# Side-chain replacements in a minibinder against a glyoxalase-family protein

The target was a glyoxalase/fosfomycin resistance/dioxygenase domain-containing protein from Flavobacteriaceae, possibly represented here by a single domain.

Target sequence: MEAKFHLSLPCKDLNLTRSFYMDDLGLPIGRSTDSWMDVNLFGNQITFICNGRYNFDCREYKLDKHILPAFHFGVIIYQKDWDGLYNKMRKDPNLEVTMVVNFMQNKTGEHHSFFIKDPNGYTLEFKTFTDQNEIFNKGK

Starting binder, 63 residues: SLREEMDGVVREAAALAARLPPEERVPFLKRVMYALYRASNPDNPTHLEAARQIYKIIEAYQQ

The site centred on a target helix bearing L16, S19, F20, D23 and D24, flanked by loops carrying K12 and D13, R53 and Y54, N94, and P119 and N120. The binder met it with its second helix, the following loop and its third helix. All structures were modelled, and every effect on binding is a prediction untested by experiment. Each variant was built on the incumbent, the best design so far, and ranked against it. Replacements always refer to the binder.

1. S40K altered the loop after the second helix, where serine had made a backbone hydrogen bond to target K12. The variant ranked lower. Lysine found no lasting partner, binder P42 slipped off target R53, and a backbone bond to target K12 shifted from binder R38 to A39. The longer side chain probably disturbed the seating of the loop, despite new bonds from binder R38 to the target backbone at K117 and D118.

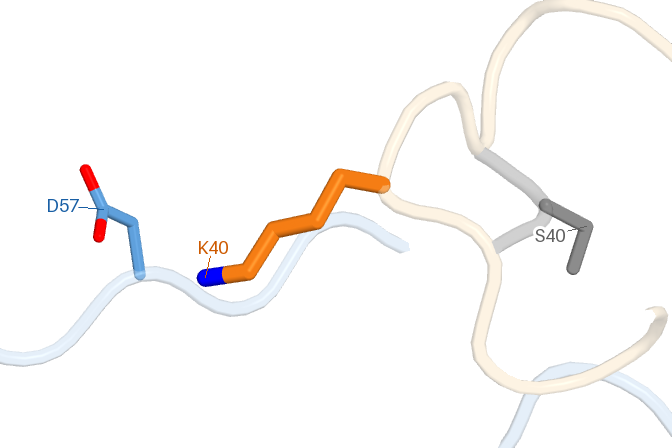
S40K near target D57, with the old binder laid onto the new pose; close-ups show the old side chain in gray, the new one in orange and target residues in blue. Only one of the repeated predictions is pictured each time, with dashes for its possible hydrogen bonds; the text goes by what most predictions agree on, which may be fewer bonds.

2. Y34Q + D43N changed the second helix and the loop. Y34 had hydrogen-bonded to target S19, D24 and the F20 backbone while resting against F20 and P119; D43 had formed a salt bridge with target R53. This pair ranked far lower, and the binder could not be placed reliably. Losing the ring, the charge or both could have been responsible.

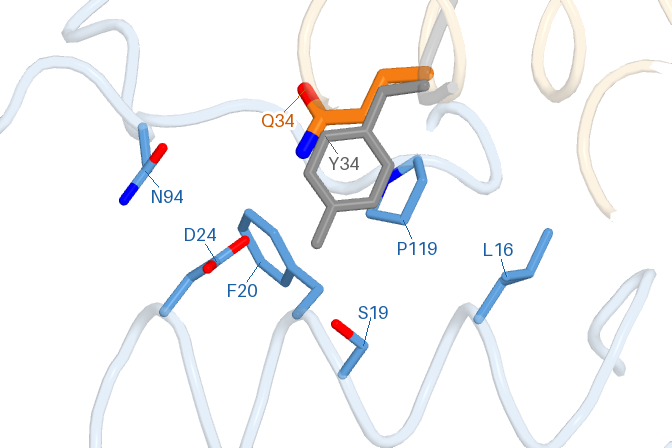
Y34Q with target L16, S19, F20, D24, N94 and P119.

3. A51M enlarged a third-helix residue that had only grazed target L16. It ranked lower than the incumbent. Methionine reached target D13 and L16, but binder Y34 lost its hold on target S19 and F20 and lay against L16 instead. The added bulk may have shifted the interface at the tyrosine's expense.

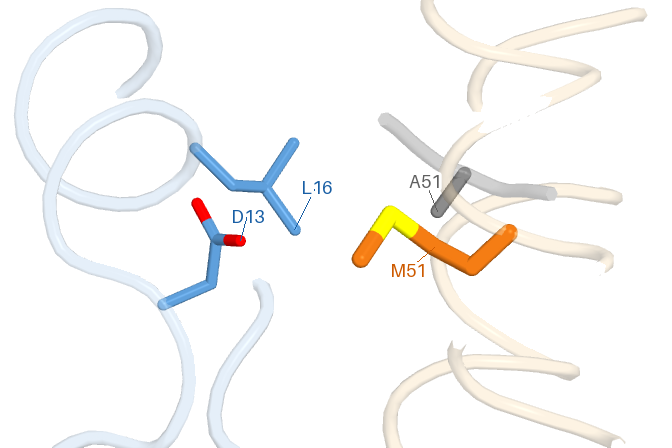
A51M with target D13 and L16.

4. R31G removed a second-helix side chain that had just brushed target P93. The variant ranked higher and became the incumbent. The backbones of binder G31 and P27 now hydrogen-bonded to target N94, although binder K30 no longer lay against it. Glycine usually destabilises a helix, but here it may have let the main chain approach the target loop.

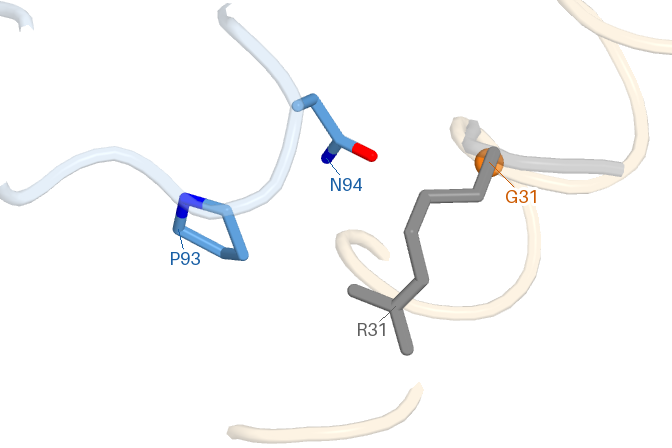
R31G with target P93 and N94.

5. M33F + R52K replaced a second-helix methionine lying against target L16 and a third-helix arginine salt-bridged to target D13. Although both kept their chemical class, the variant ranked far lower and had no dependable pose. A rigid ring might have fitted poorly, or lysine might have failed to reproduce arginine's reach and bonding geometry; the effects were not separated.

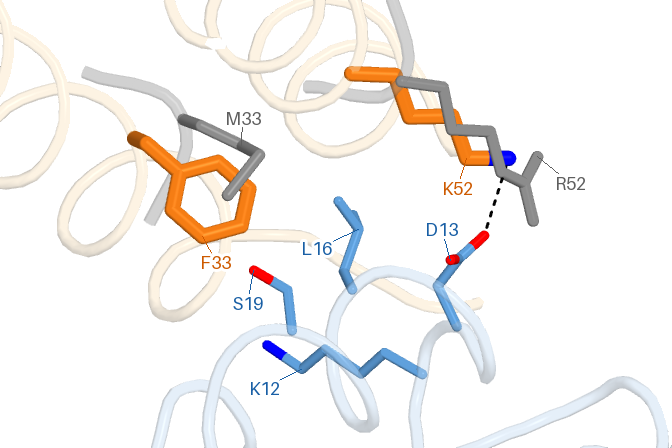
R52K and M33F with target K12, D13, L16 and S19.

6. Y37M exchanged a heavily engaged second-helix residue. The tyrosine had lain against target K12, D13, L16, P119 and N120, hydrogen-bonding to T17, N120 and the K12 and D13 backbone. The replacement ranked higher and was carried forward with R31G. Methionine kept the main-chain bond to target K12 and the packing against K12, L16 and P119, while binder K30 gained a bond to target S19 and binder L48 met target K12. A slimmer, flexible side chain plausibly let the surfaces settle together, outweighing the lost hydrogen bonds.

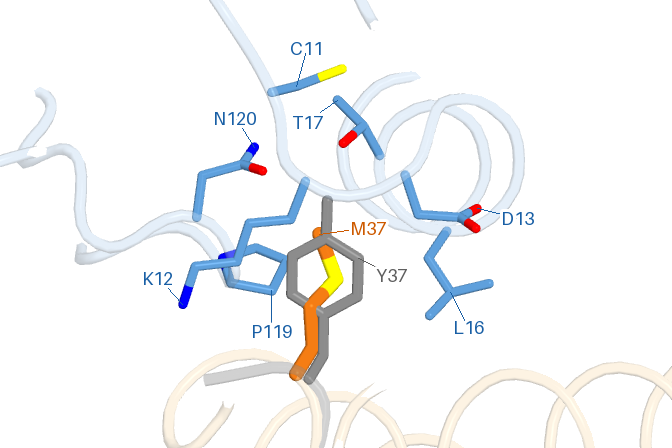
Y37M with target C11, K12, D13, L16, T17, P119 and N120.

7. Y34F + R52E removed the hydroxyl that had bonded to target S19, F20 and D24, and reversed the charge that had paired with target D13. The result ranked far lower. Phenylalanine still lay against target F20, D24 and P119, and reached N94, but made no hydrogen bonds. Glutamate placed negative charge beside target D13. Both the missing bonds and the repulsion were plausible causes.

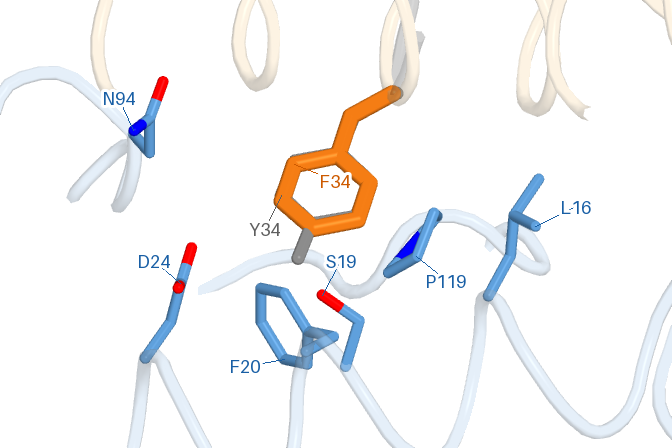
Y34F with target L16, S19, F20, D24, N94 and P119.

8. R52L replaced the arginine bridged to target D13, this time alone. It ranked far lower. Leucine settled against target L16, the salt bridge disappeared, and binder L48 left target K12. Nonpolar contact apparently could not substitute for the charge pair, so position 52 may also have contributed to the results of variants 5 and 7.

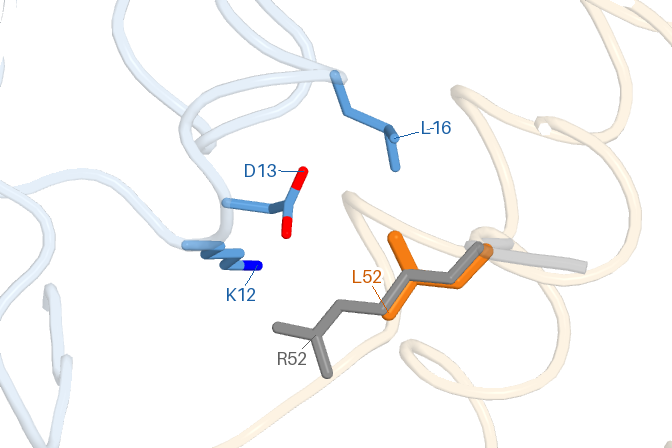
R52L with target K12, D13 and L16.

9. K30H + Y34K changed neighbouring turns of the second helix. K30 had bridged to target D23 and D24, bonded to S19 and touched N94, while Y34 had spanned target S19, F20, D24 and P119. Together the replacements ranked far lower. Histidine managed only a hydrogen bond to target D24. K34 formed a salt bridge with D24 and contacted target F20, N94 and P119, but lacked the tyrosine's bonds to S19 and F20. Moving the positive charge along the helix seemed a poor substitute for the original pairing.

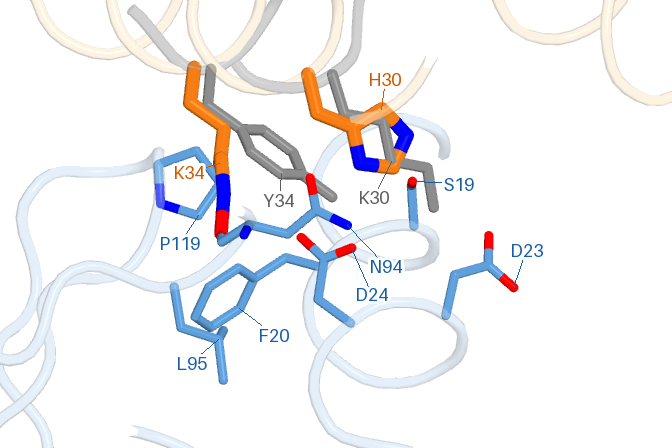
Y34K and K30H with target S19, F20, D23, D24, N94, L95 and P119.

10. P27R + K30R replaced a second-helix proline in marginal contact with target P93 and N94, and the lysine bridged to target D23 and D24. This variant ranked higher, and both arginines joined the incumbent. R27 bonded to target N94 through its backbone. R30 lay along target D23 and D24, bridging to D24, while binder Y34 added packing against target S19 and binder R38 bonded to the target K117 backbone. Arginine's broad charged end may have suited the acidic patch, or removing proline may have eased the helix into place; neither was tested alone.

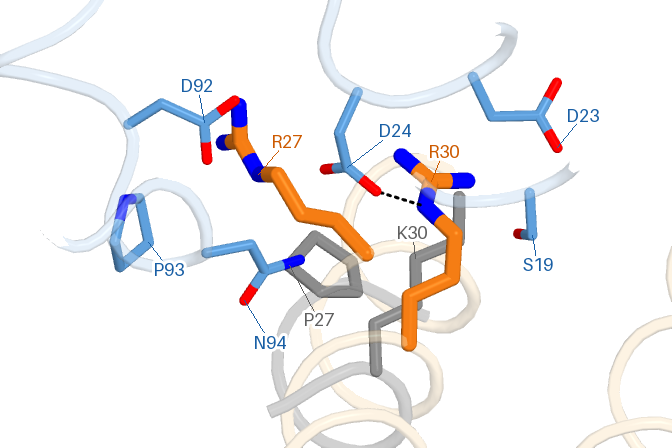
K30R and P27R with target S19, D23, D24, D92, P93 and N94.

11. R30K + M37I restored lysine where arginine had lain on target D23 and D24, and replaced the methionine against target K12, L16 and P119. The combination ranked far lower. Lysine regained its salt bridges and its bond to target S19, and isoleucine kept methionine's partners, so the contacts did little to explain the drop. Isoleucine's branching near the backbone might have been awkward in the helix, but the loss of arginine could also have mattered.

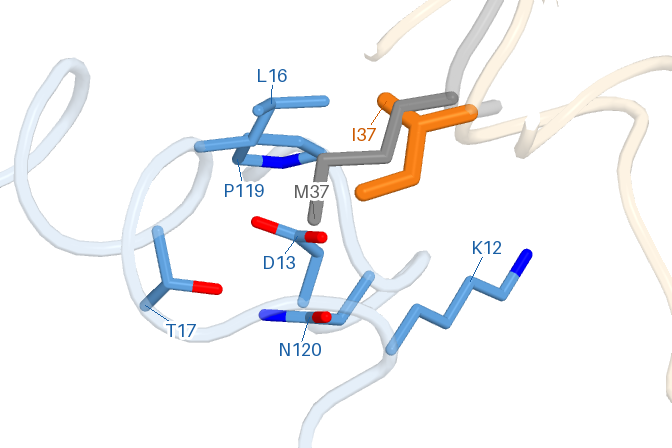
M37I with target K12, D13, L16, T17, P119 and N120.

12. R30D + M37A reversed the charge facing target D23 and D24 and truncated the side chain resting on target K12, L16 and P119. It ranked far lower, with no credible placement of the binder. Repulsion between aspartates and a gap at position 37 were both likely liabilities.

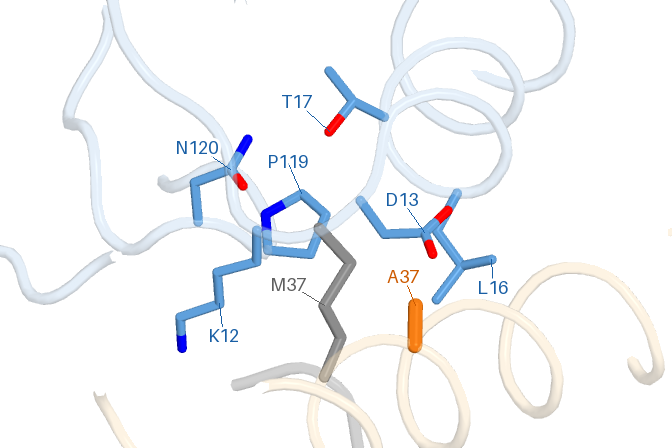
M37A with target K12, D13, L16, T17, P119 and N120, the variant laid onto the earlier design's pose.

13. R30I put a nonpolar residue in place of the arginine bridged to target D24. This single replacement ranked far lower. Isoleucine touched target N94 and left D23 and D24, suggesting that the acidic patch needed a positively charged partner.

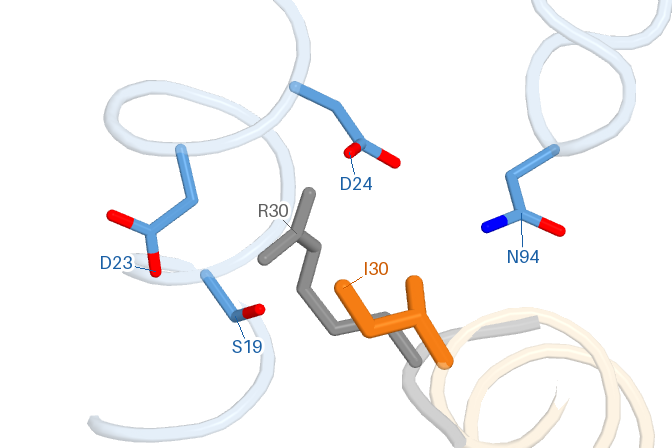
R30I with target S19, D23, D24 and N94.

14. P42A altered the loop proline that had rested against target R53 and Y54 and made a backbone bond to R53. The ranking was essentially unchanged, and the incumbent stayed. Alanine lost target Y54 but kept the R53 contacts and added a backbone bond to target N55, perhaps an even exchange.

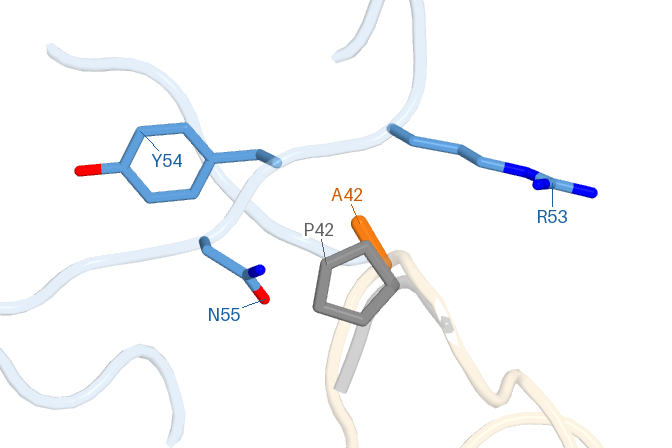
P42A with target R53, Y54 and N55.

15. R30Y introduced a large, neutral hydrogen-bond donor where arginine had covered target D23 and D24. The variant ranked far lower. Tyrosine lay against target S19 and D23 and bonded to D23, but the D24 salt bridge was gone, as was the bond from binder Y34 to target S19. As with isoleucine, the missing charge was a likely cause.

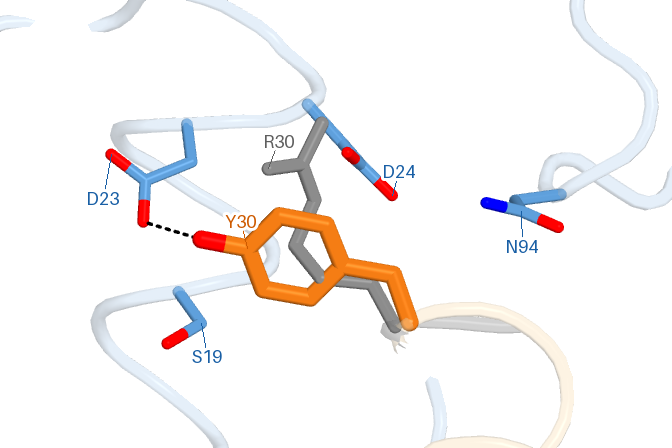
R30Y with target S19, D23, D24 and N94.

16. M37L exchanged the methionine against target K12, L16 and P119 for a residue of similar size. It ranked about level with the incumbent, which was retained. Leucine preserved the same contacts, suggesting that suitably shaped nonpolar bulk mattered more than methionine itself.

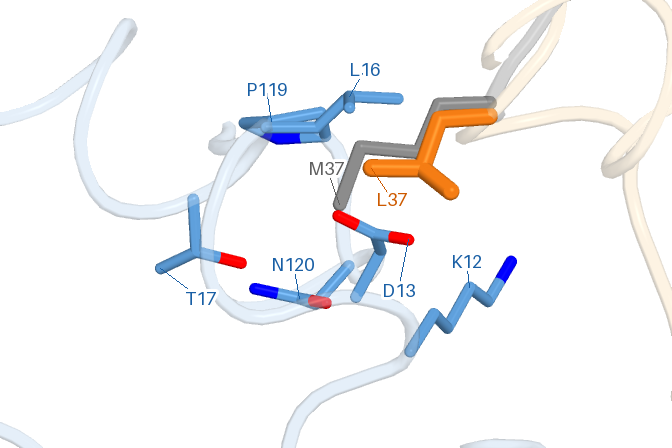
M37L with target K12, D13, L16, T17, P119 and N120.

The best design overall was variant 10, carrying P27R + K30R + R31G + Y37M. It ranked far higher than the starting binder, and its interface was predicted with confidence.

Final binder: SLREEMDGVVREAAALAARLPPEERVRFLRGVMYALMRASNPDNPTHLEAARQIYKIIEAYQQ

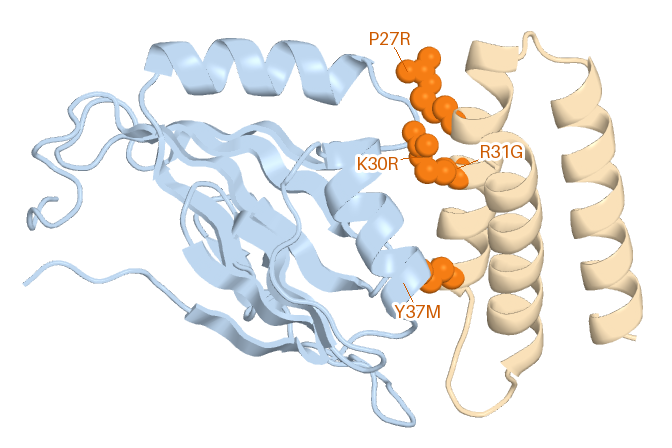
The whole final complex, with the target in pale blue, the binder in pale orange and side chains that differ from the start as orange spheres.

The predictions favoured a nonpolar centre flanked by positive charges. The clearest preferences were for binder R30 against target D23 and D24 and binder R52 against target D13, since each uncharged single replacement there ranked far lower. Between them, binder position 37 suited methionine or leucine against target K12, L16 and P119, while binder M33 and Y55 also covered L16. Binder Y34 supplied both a ring against target F20 and P119 and hydrogen bonds to S19 and D24, although it was never replaced alone.

At the edges, the models favoured binder G31 beside the target N94 loop, accepted arginine at 27 and tolerated proline or alanine at 42. The salt bridge from binder D43 to target R53 persisted, but its value was not isolated. The predictions argued against lysine at binder position 40, methionine at 51 and, on the evidence of paired replacements, acidic residues facing the target's aspartates.